# Mutating a minibinder against a deazaflavin-dependent nitroreductase

The target was a deazaflavin-dependent nitroreductase family protein from Mycobacteriaceae.

Target sequence: MTQPPDIETTKAFNVKVADEFRANDGKVGAFEGNELLLLTTTGAKSGEPRLSPLSCKRIDGKLVVIGGYGGADVNPAWVHNLRANPRAHVELGCESFDVTARELLGDERESILPKVIAIAPQFADFQANVSRVIPIFELDKA

Starting binder: QSEEEARERFEEFFELYVEALKEKGKKMSKRDKKFFKAGAKMSSSSMIQFMIDFLQMVSEDYYYYR

Co-folded model of the target and the binder:
Amino acid sequence: MTQPPDIETTKAFNVKVADEFRANDGKVGAFEGNELLLLTTTGAKSGEPRLSPLSCKRIDGKLVVIGGYGGADVNPAWVHNLRANPRAHVELGCESFDVTARELLGDERESILPKVIAIAPQFADFQANVSRVIPIFELDKA
Amino acid sequence: QSEEEARERFEEFFELYVEALKEKGKKMSKRDKKFFKAGAKMSSSSMIQFMIDFLQMVSEDYYYYR
């Protein structure tokens, strides 16, 4: 496994993705075929707005985001942020709206897992290779 | 998604990174070259996932440096 690229440049990359997203009604050419959203959370430590471009899934008419973090054995910061403050803002397509994030746990998580795996087969592999329980959040429009 | 489409998306993905390098006044490092070469050798389905994983990987660092 190779090490990831330069962090400073990779942050600039994500800013470019967000800029293209906003300029093109939520479409980013390199990610065609994969629906993206921009999630703005409140930083759990800083209280500052934090923007995260994420792949999202639609399951049973609900928006779902998954804390897979590329199979890393730590949660992404937006998971920690949502757990501290579930209010967030979503940009999706050409729309913007506030959401309340709800973590799917227990029986509810178990019921949705087959649907998650059906649309994102890599999830099963990620979960098998990390010690953490990969978080799943439903984003409910406020 | 066909192999040709996946390769085209990967090229666009790589071009975005090259543009980010230019904005930072940097050149492609040996580490960067190794990383993107590994992605370019993947099957089409793995290549798409490599790109999605890359996107999520860096959103964390954005918070810690702002």

All structures and binding effects described here were predicted by computation, not measured.

## 1. Lys24Glu

Binder Lys24, in helix 1, rested against target Glu8 and Ala12. Per the model, Lys24Glu probably lowered affinity, so the starting design remained the baseline. Glu24 kept both neighbours, but putting a negative charge beside target Glu8 likely turned attraction into repulsion.

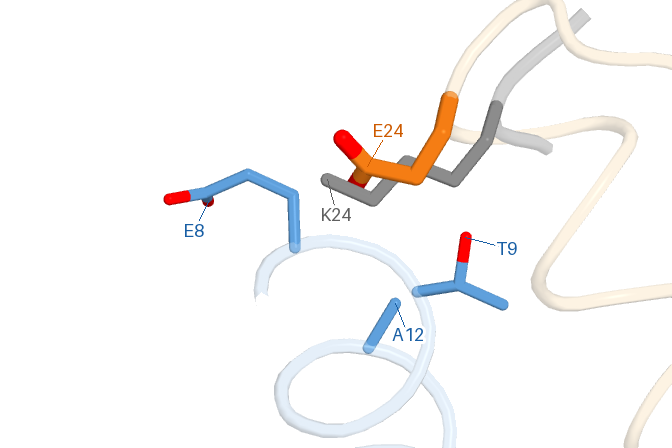
Lys24Glu near target Glu8, Thr9 and Ala12, with the old side chain gray, the new one orange and target residues blue. Only one of the repeated predictions is pictured each time, with dashes for its possible hydrogen bonds; a bond that most other predictions lack is treated as absent in the text.

## 2. Tyr62Asn

Tyr62, in the binder's C-terminal tail, only grazed target Lys11. Predicted affinity after Tyr62Asn stood above the baseline's, and the mutation was carried forward. Asn62 lay against target Ile7, binder Lys26 added packing with target Asp6, and binder Ser46 replaced Gln49 as hydrogen-bond partner to target Gln122. A smaller tail residue may have let the interface settle more comfortably.

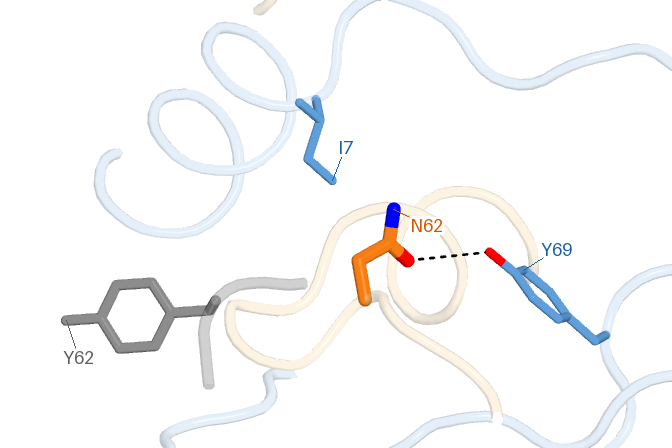
Tyr62Asn near target Ile7 and Tyr69, with the old binder laid onto the new pose.

## 3. Leu21Asn/Met57Phe

Binder Leu21, in helix 1, touched target Thr9. Met57, in binder helix 3, nestled among target Met1, Pro4 and Tyr69, with a backbone hydrogen bond to the last. The takeaway was that predicted binding deteriorated sharply, and both mutations were dropped. The binder could not be placed reliably. Lost hydrophobic contact at 21 or a rigid ring crowding 57 could each have been responsible.

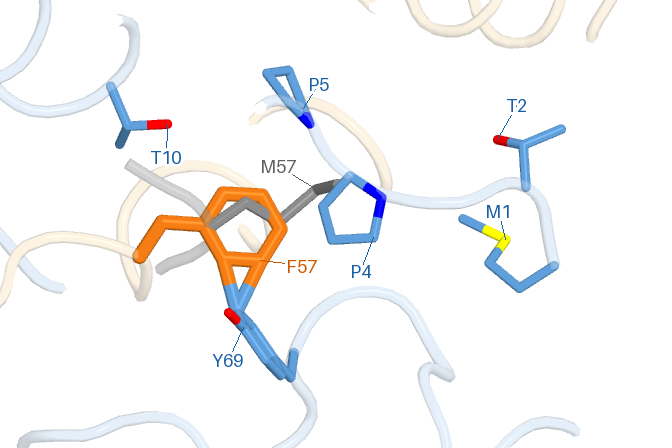
Met57Phe among target Met1, Pro4, Pro5 and Tyr69.

## 4. Gln56Glu

Gln56, in binder helix 3, contacted target Leu54 and Pro76 and hydrogen-bonded to Trp78 and the Gly68 backbone. For Gln56Glu, the computed call was weaker binding, so the baseline stayed. Glu56 kept target Leu54 and bonded to the Ser55 backbone, but lost its other partners. Glutamine's amide can donate a hydrogen bond where a carboxylate cannot, and this site probably accommodated a charge poorly.

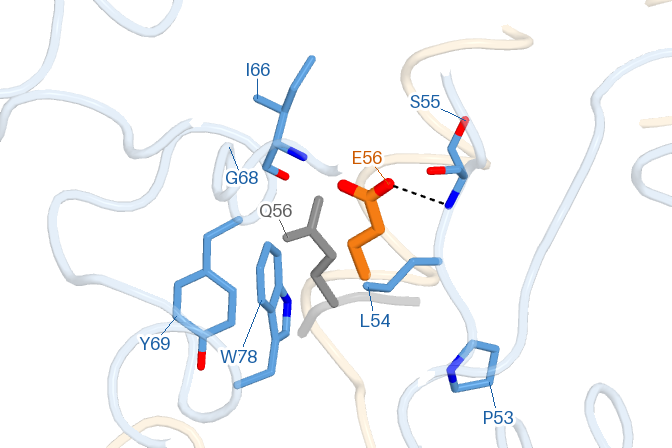
Gln56Glu with target Leu54, Ser55, Gly68 and Trp78.

## 5. Phe35Met/Asp61Ala

Binder Phe35, in helix 2, leaned on target Pro5, while Asp61 in the tail formed a salt bridge with target Arg50. Per the model, this pair probably cut affinity severely, and it was discarded. The binder shifted, with Met35 meeting target Met1 and Ala61 touching little. Losing the ring against proline, the salt bridge, or both may have loosened the original arrangement.

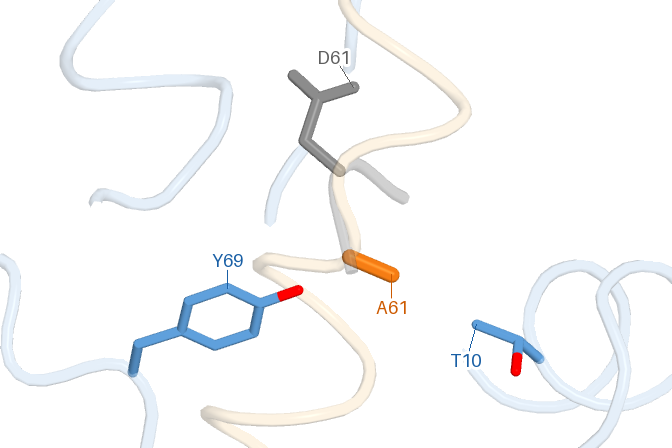
Asp61Ala near target Thr10 and Tyr69, with the old binder laid onto the new pose.

## 6. Gln56Asn

Binder Gln56 still reached target Trp78 and the Gly68 backbone in the baseline. Modelled affinity after Gln56Asn stood far below that baseline, so glutamine stayed. No trustworthy complex emerged. Asparagine keeps the amide but is a methylene shorter, which suggested that reach mattered here along with hydrogen-bonding chemistry.

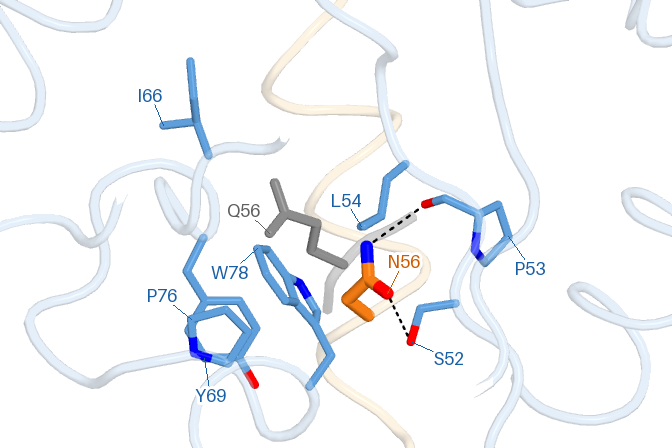
Gln56Asn with target Leu54, Tyr69, Pro76 and Trp78.

## 7. Phe13Leu/Leu21Ser/Lys26Arg

The binder's Phe13, in helix 1, clustered with the target's own Phe13 and Phe31. Binder Leu21 touched target Thr9, and Lys26, in the following loop, paired with target Asp6 and Glu8. The upshot was that predicted binding deteriorated badly, and the candidate was rejected. Its placement was too uncertain to read contacts. Disrupting the aromatic cluster was a plausible cause, though this candidate could not separate the mutations.

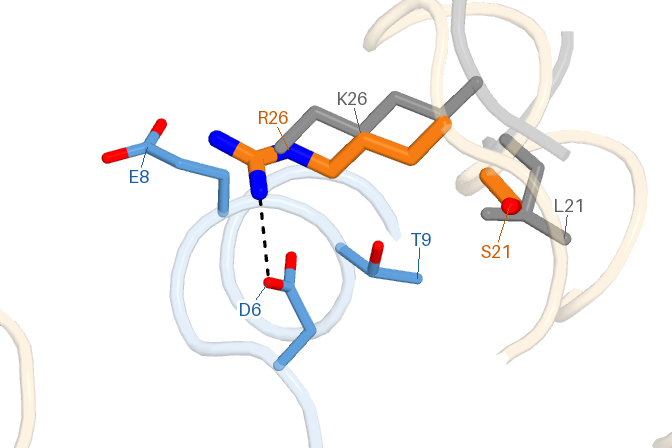
Lys26Arg and Leu21Ser near target Asp6, Glu8 and Thr9.

## 8. Phe13Val

This candidate changed only binder Phe13, the ring lying against target Phe13 and Phe31. The computed call on Phe13Val was much weaker binding, and the baseline held. No dependable bound arrangement was found. Short, branched valine probably could not fill the space beside the target's rings, which also made position 13 a stronger suspect in candidate 7.

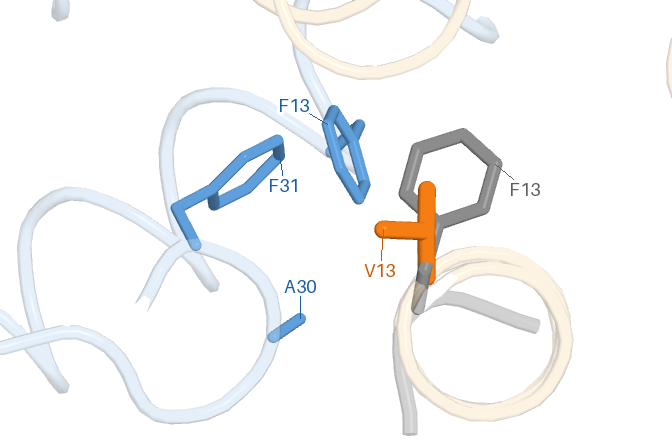
Binder Phe13Val beside target Phe13, Ala30 and Phe31.

## 9. Asp32Glu/Ser46Ala

Binder Asp32, in helix 2, scarcely reached target Pro5 and Asp6, while Ser46, in binder helix 3, hydrogen-bonded to target Gln122. Per the model, the pair probably boosted affinity, and both joined the baseline. Glu32 lay against target Pro5 and bonded to the Asp6 backbone, whereas Ala46 only brushed Gln122. Glutamate's reach may have helped, as may alanine's preference for helices; neither mutation was tested alone.

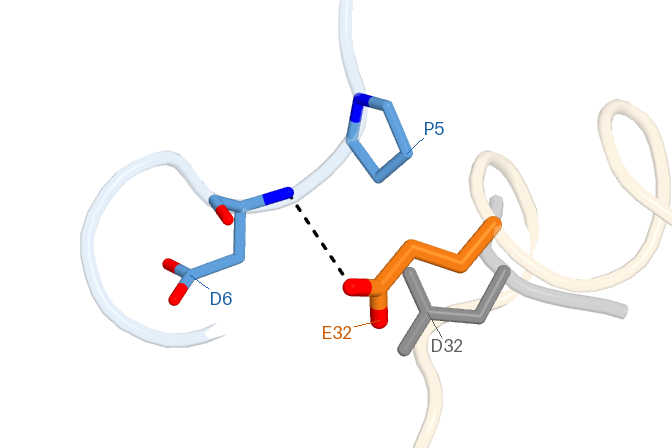
Asp32Glu beside target Pro5 and Asp6.

## 10. Ile52Leu

Ile52, in binder helix 3, sat against target Asn34 and Ser55. Predicted affinity after Ile52Leu stood about level with the baseline, which kept isoleucine. Leu52 retained both contacts and added target Phe31. The site apparently tolerated either branching pattern in a hydrophobic side chain of this size.

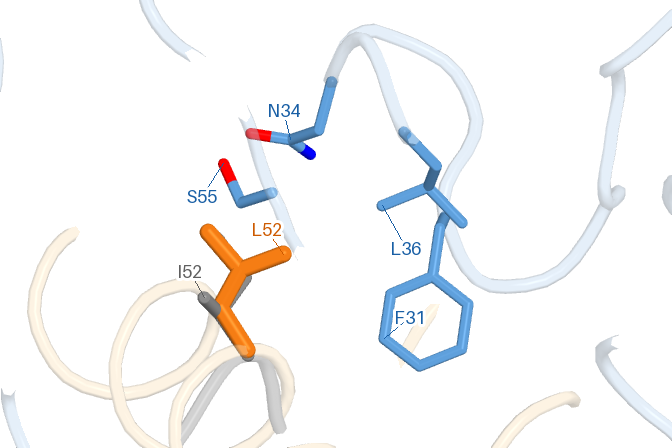
Ile52Leu with target Phe31, Asn34, Leu36 and Ser55.

## 11. Glu60Asp

Glu60, in the binder's tail, formed salt bridges with target Lys11 and Arg50. The takeaway for Glu60Asp was that modelled binding held roughly steady, leaving the baseline unchanged. The shorter Asp60 still touched target Arg50 but made neither bridge. Those ion pairs may have contributed little, as often happens where water competes for charged groups.

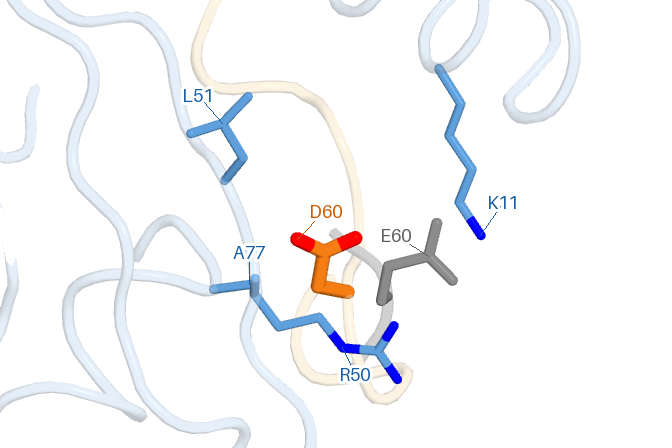
Glu60Asp near target Lys11, Arg50 and Ala77.

## 12. Glu12Leu/Leu21Ala/Glu60Asp

Binder Glu12, in helix 1, touched target Ala30 and hydrogen-bonded to its backbone. Binder Leu21 met target Thr9, and binder Glu60 bridged to target Lys11 and Arg50. Here the computed call was improved binding, and all three mutations entered the baseline.

Leu12 covered target Gly29 and Ala30, Ala21 hardly reached target Thr9, and Asp60 formed a salt bridge with target Arg50. Since Glu60Asp alone had been about neutral, the gain probably involved the helix 1 mutations. Leucine plausibly suited those small, nonpolar loop residues, but its effect was not isolated.

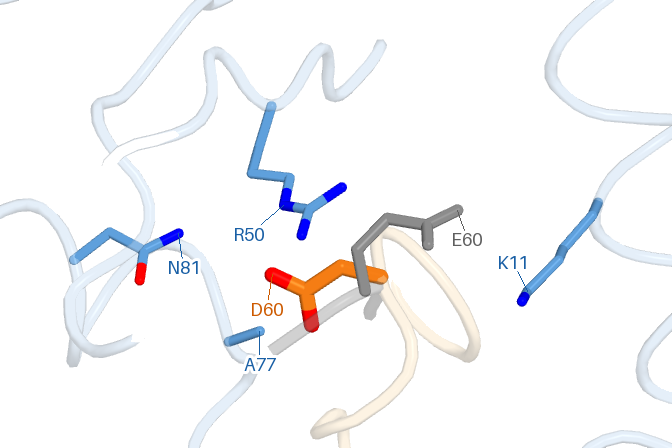
Glu60Asp near target Lys11, Arg50, Ala77 and Asn81.

## 13. Glu32Leu/Asp53Glu

Binder Glu32 now rested on target Pro5 and Asp6, close to the latter's negative charge. Asp53, in binder helix 3, touched target Tyr69 and bonded to the Gly70 backbone. Per the model, the pair probably lowered affinity greatly, and it was dropped.

Leu32 kept target Pro5, while Glu53 touched target Gly70 and Phe126 without the hydrogen bond. Binder Arg31 also lost its bonds to the target backbone at Pro4 and Pro5. These losses may have outweighed any relief from charge repulsion.

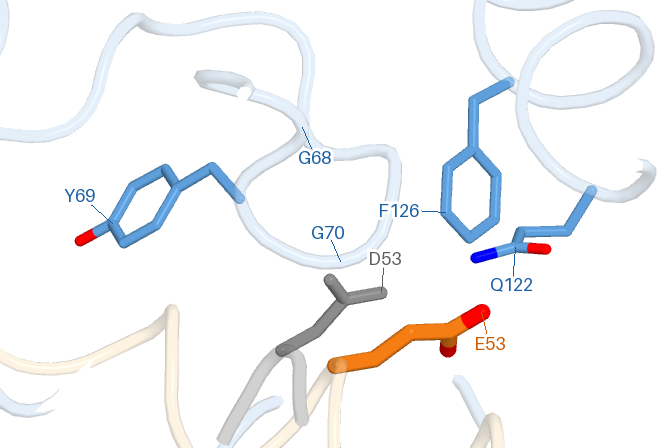
Asp53Glu with target Tyr69, Gly70 and Phe126.

## 14. Glu19Leu/Phe35Ala/Gln56Lys

Binder Glu19, in helix 1, skimmed target Lys16. Binder Phe35 covered target Met1 and Pro5, and binder Gln56 hydrogen-bonded to target Trp78. Predicted affinity after the triple mutation stood far below the baseline, which was retained. No reliable complex was available to inspect. Lysine at 56 was suspect given that position's earlier sensitivity, although removing the ring at 35 could also have hurt.

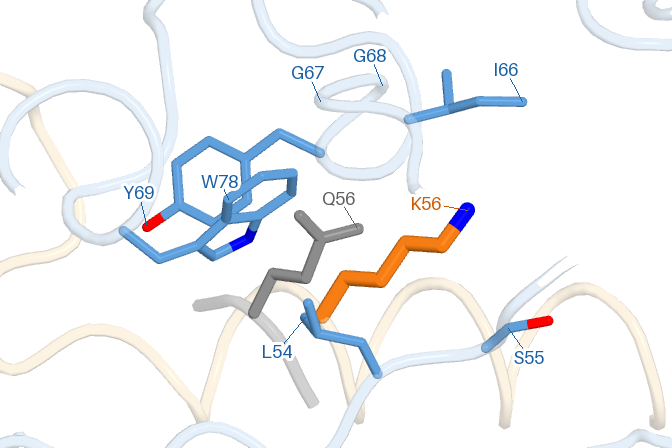
Gln56Lys among target Leu54, Ile66, Gly68 and Trp78.

## 15. Phe13Tyr/Tyr63Trp

Binder Phe13 contacted target Phe13 and Phe31, and Tyr63 in the tail touched target Pro4. The computed call for this pair was greatly weakened binding, so neither mutation was kept. In a shifted complex, Tyr13 lost target Phe13, while Trp63 spread over target Thr2, Gln3, Pro4, Tyr69 and Ala72. The hydroxyl may have disturbed the aromatic cluster, or the bulky tryptophan may have pulled the binder out of register.

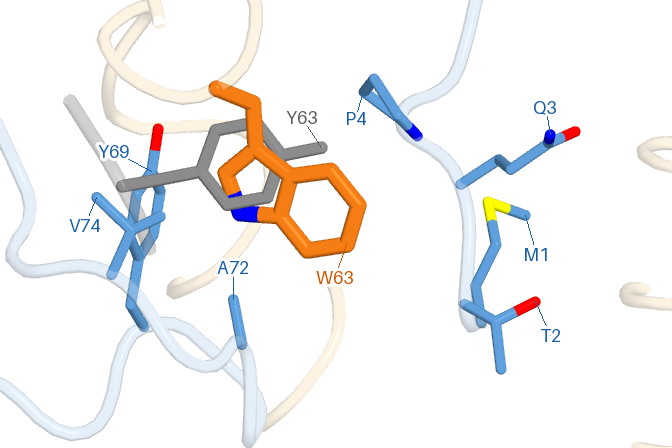
Tyr63Trp near target Thr2, Gln3, Pro4 and Tyr69, with the old binder laid onto the new pose.

## 16. Leu55Ile

Leu55, in binder helix 3, sat among target Val17, Phe31 and Pro53, with its backbone bonded to Asn14. The upshot for Leu55Ile was that predicted binding held about steady, and leucine stayed. Ile55 kept the hydrogen bond and traded target Val17 for Phe13 and Leu54. This hydrophobic patch seemed to accept either isomer.

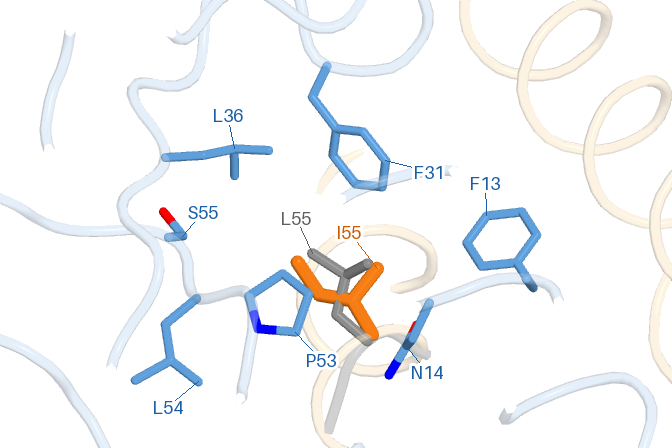
Leu55Ile with target Phe13, Asn14, Phe31, Pro53 and Leu54.

## What this target wants from a binder

The best design was candidate 12, carrying Glu12Leu/Leu21Ala/Asp32Glu/Ser46Ala/Glu60Asp/Tyr62Asn. Its predicted binding was far better than the starting design's, with a confidently modelled interface.

Final binder: QSEEEARERFELFFELYVEAAKEKGKKMSKREKKFFKAGAKMSSSAMIQFMIDFLQMVSDDNYYYR

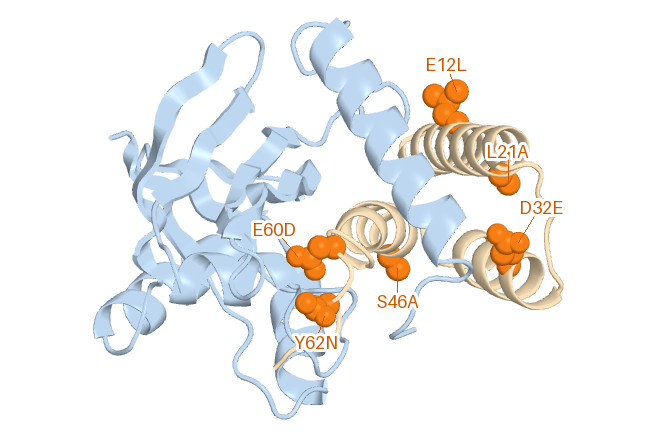
The final complex, with the target pale blue, the binder pale orange and side chains that differ from the start as orange spheres.

The clearest predicted anchors were binder Phe13 and Gln56. The predictions favored a plain aromatic ring against target Phe13 and Phe31, and a neutral amide long enough to reach target Trp78. They disfavored valine at 13 and a shorter or charged residue at 56; leucine and tyrosine at 13 appeared only in poorly faring combinations. Binder positions 52 and 55 accepted either leucine or isoleucine.

Around that core, the predictions favored keeping binder Lys24 and Lys26 by the target's acidic Asp6 and Glu8, and avoiding an acid at 24. Either acid served at 60, facing target Arg50, and asparagine was preferred to tyrosine at 62.

More tentatively, because these mutations came in groups, the predictions favored binder Leu12, Ala21, Glu32 and Ala46. They likewise supported retaining binder Phe35 and Met57 against the target's N-terminal segment, Asp53 at the target's Gly70 backbone, and Asp61 in the tail. Throughout, they favored preserving the anchors over simply adding contacts.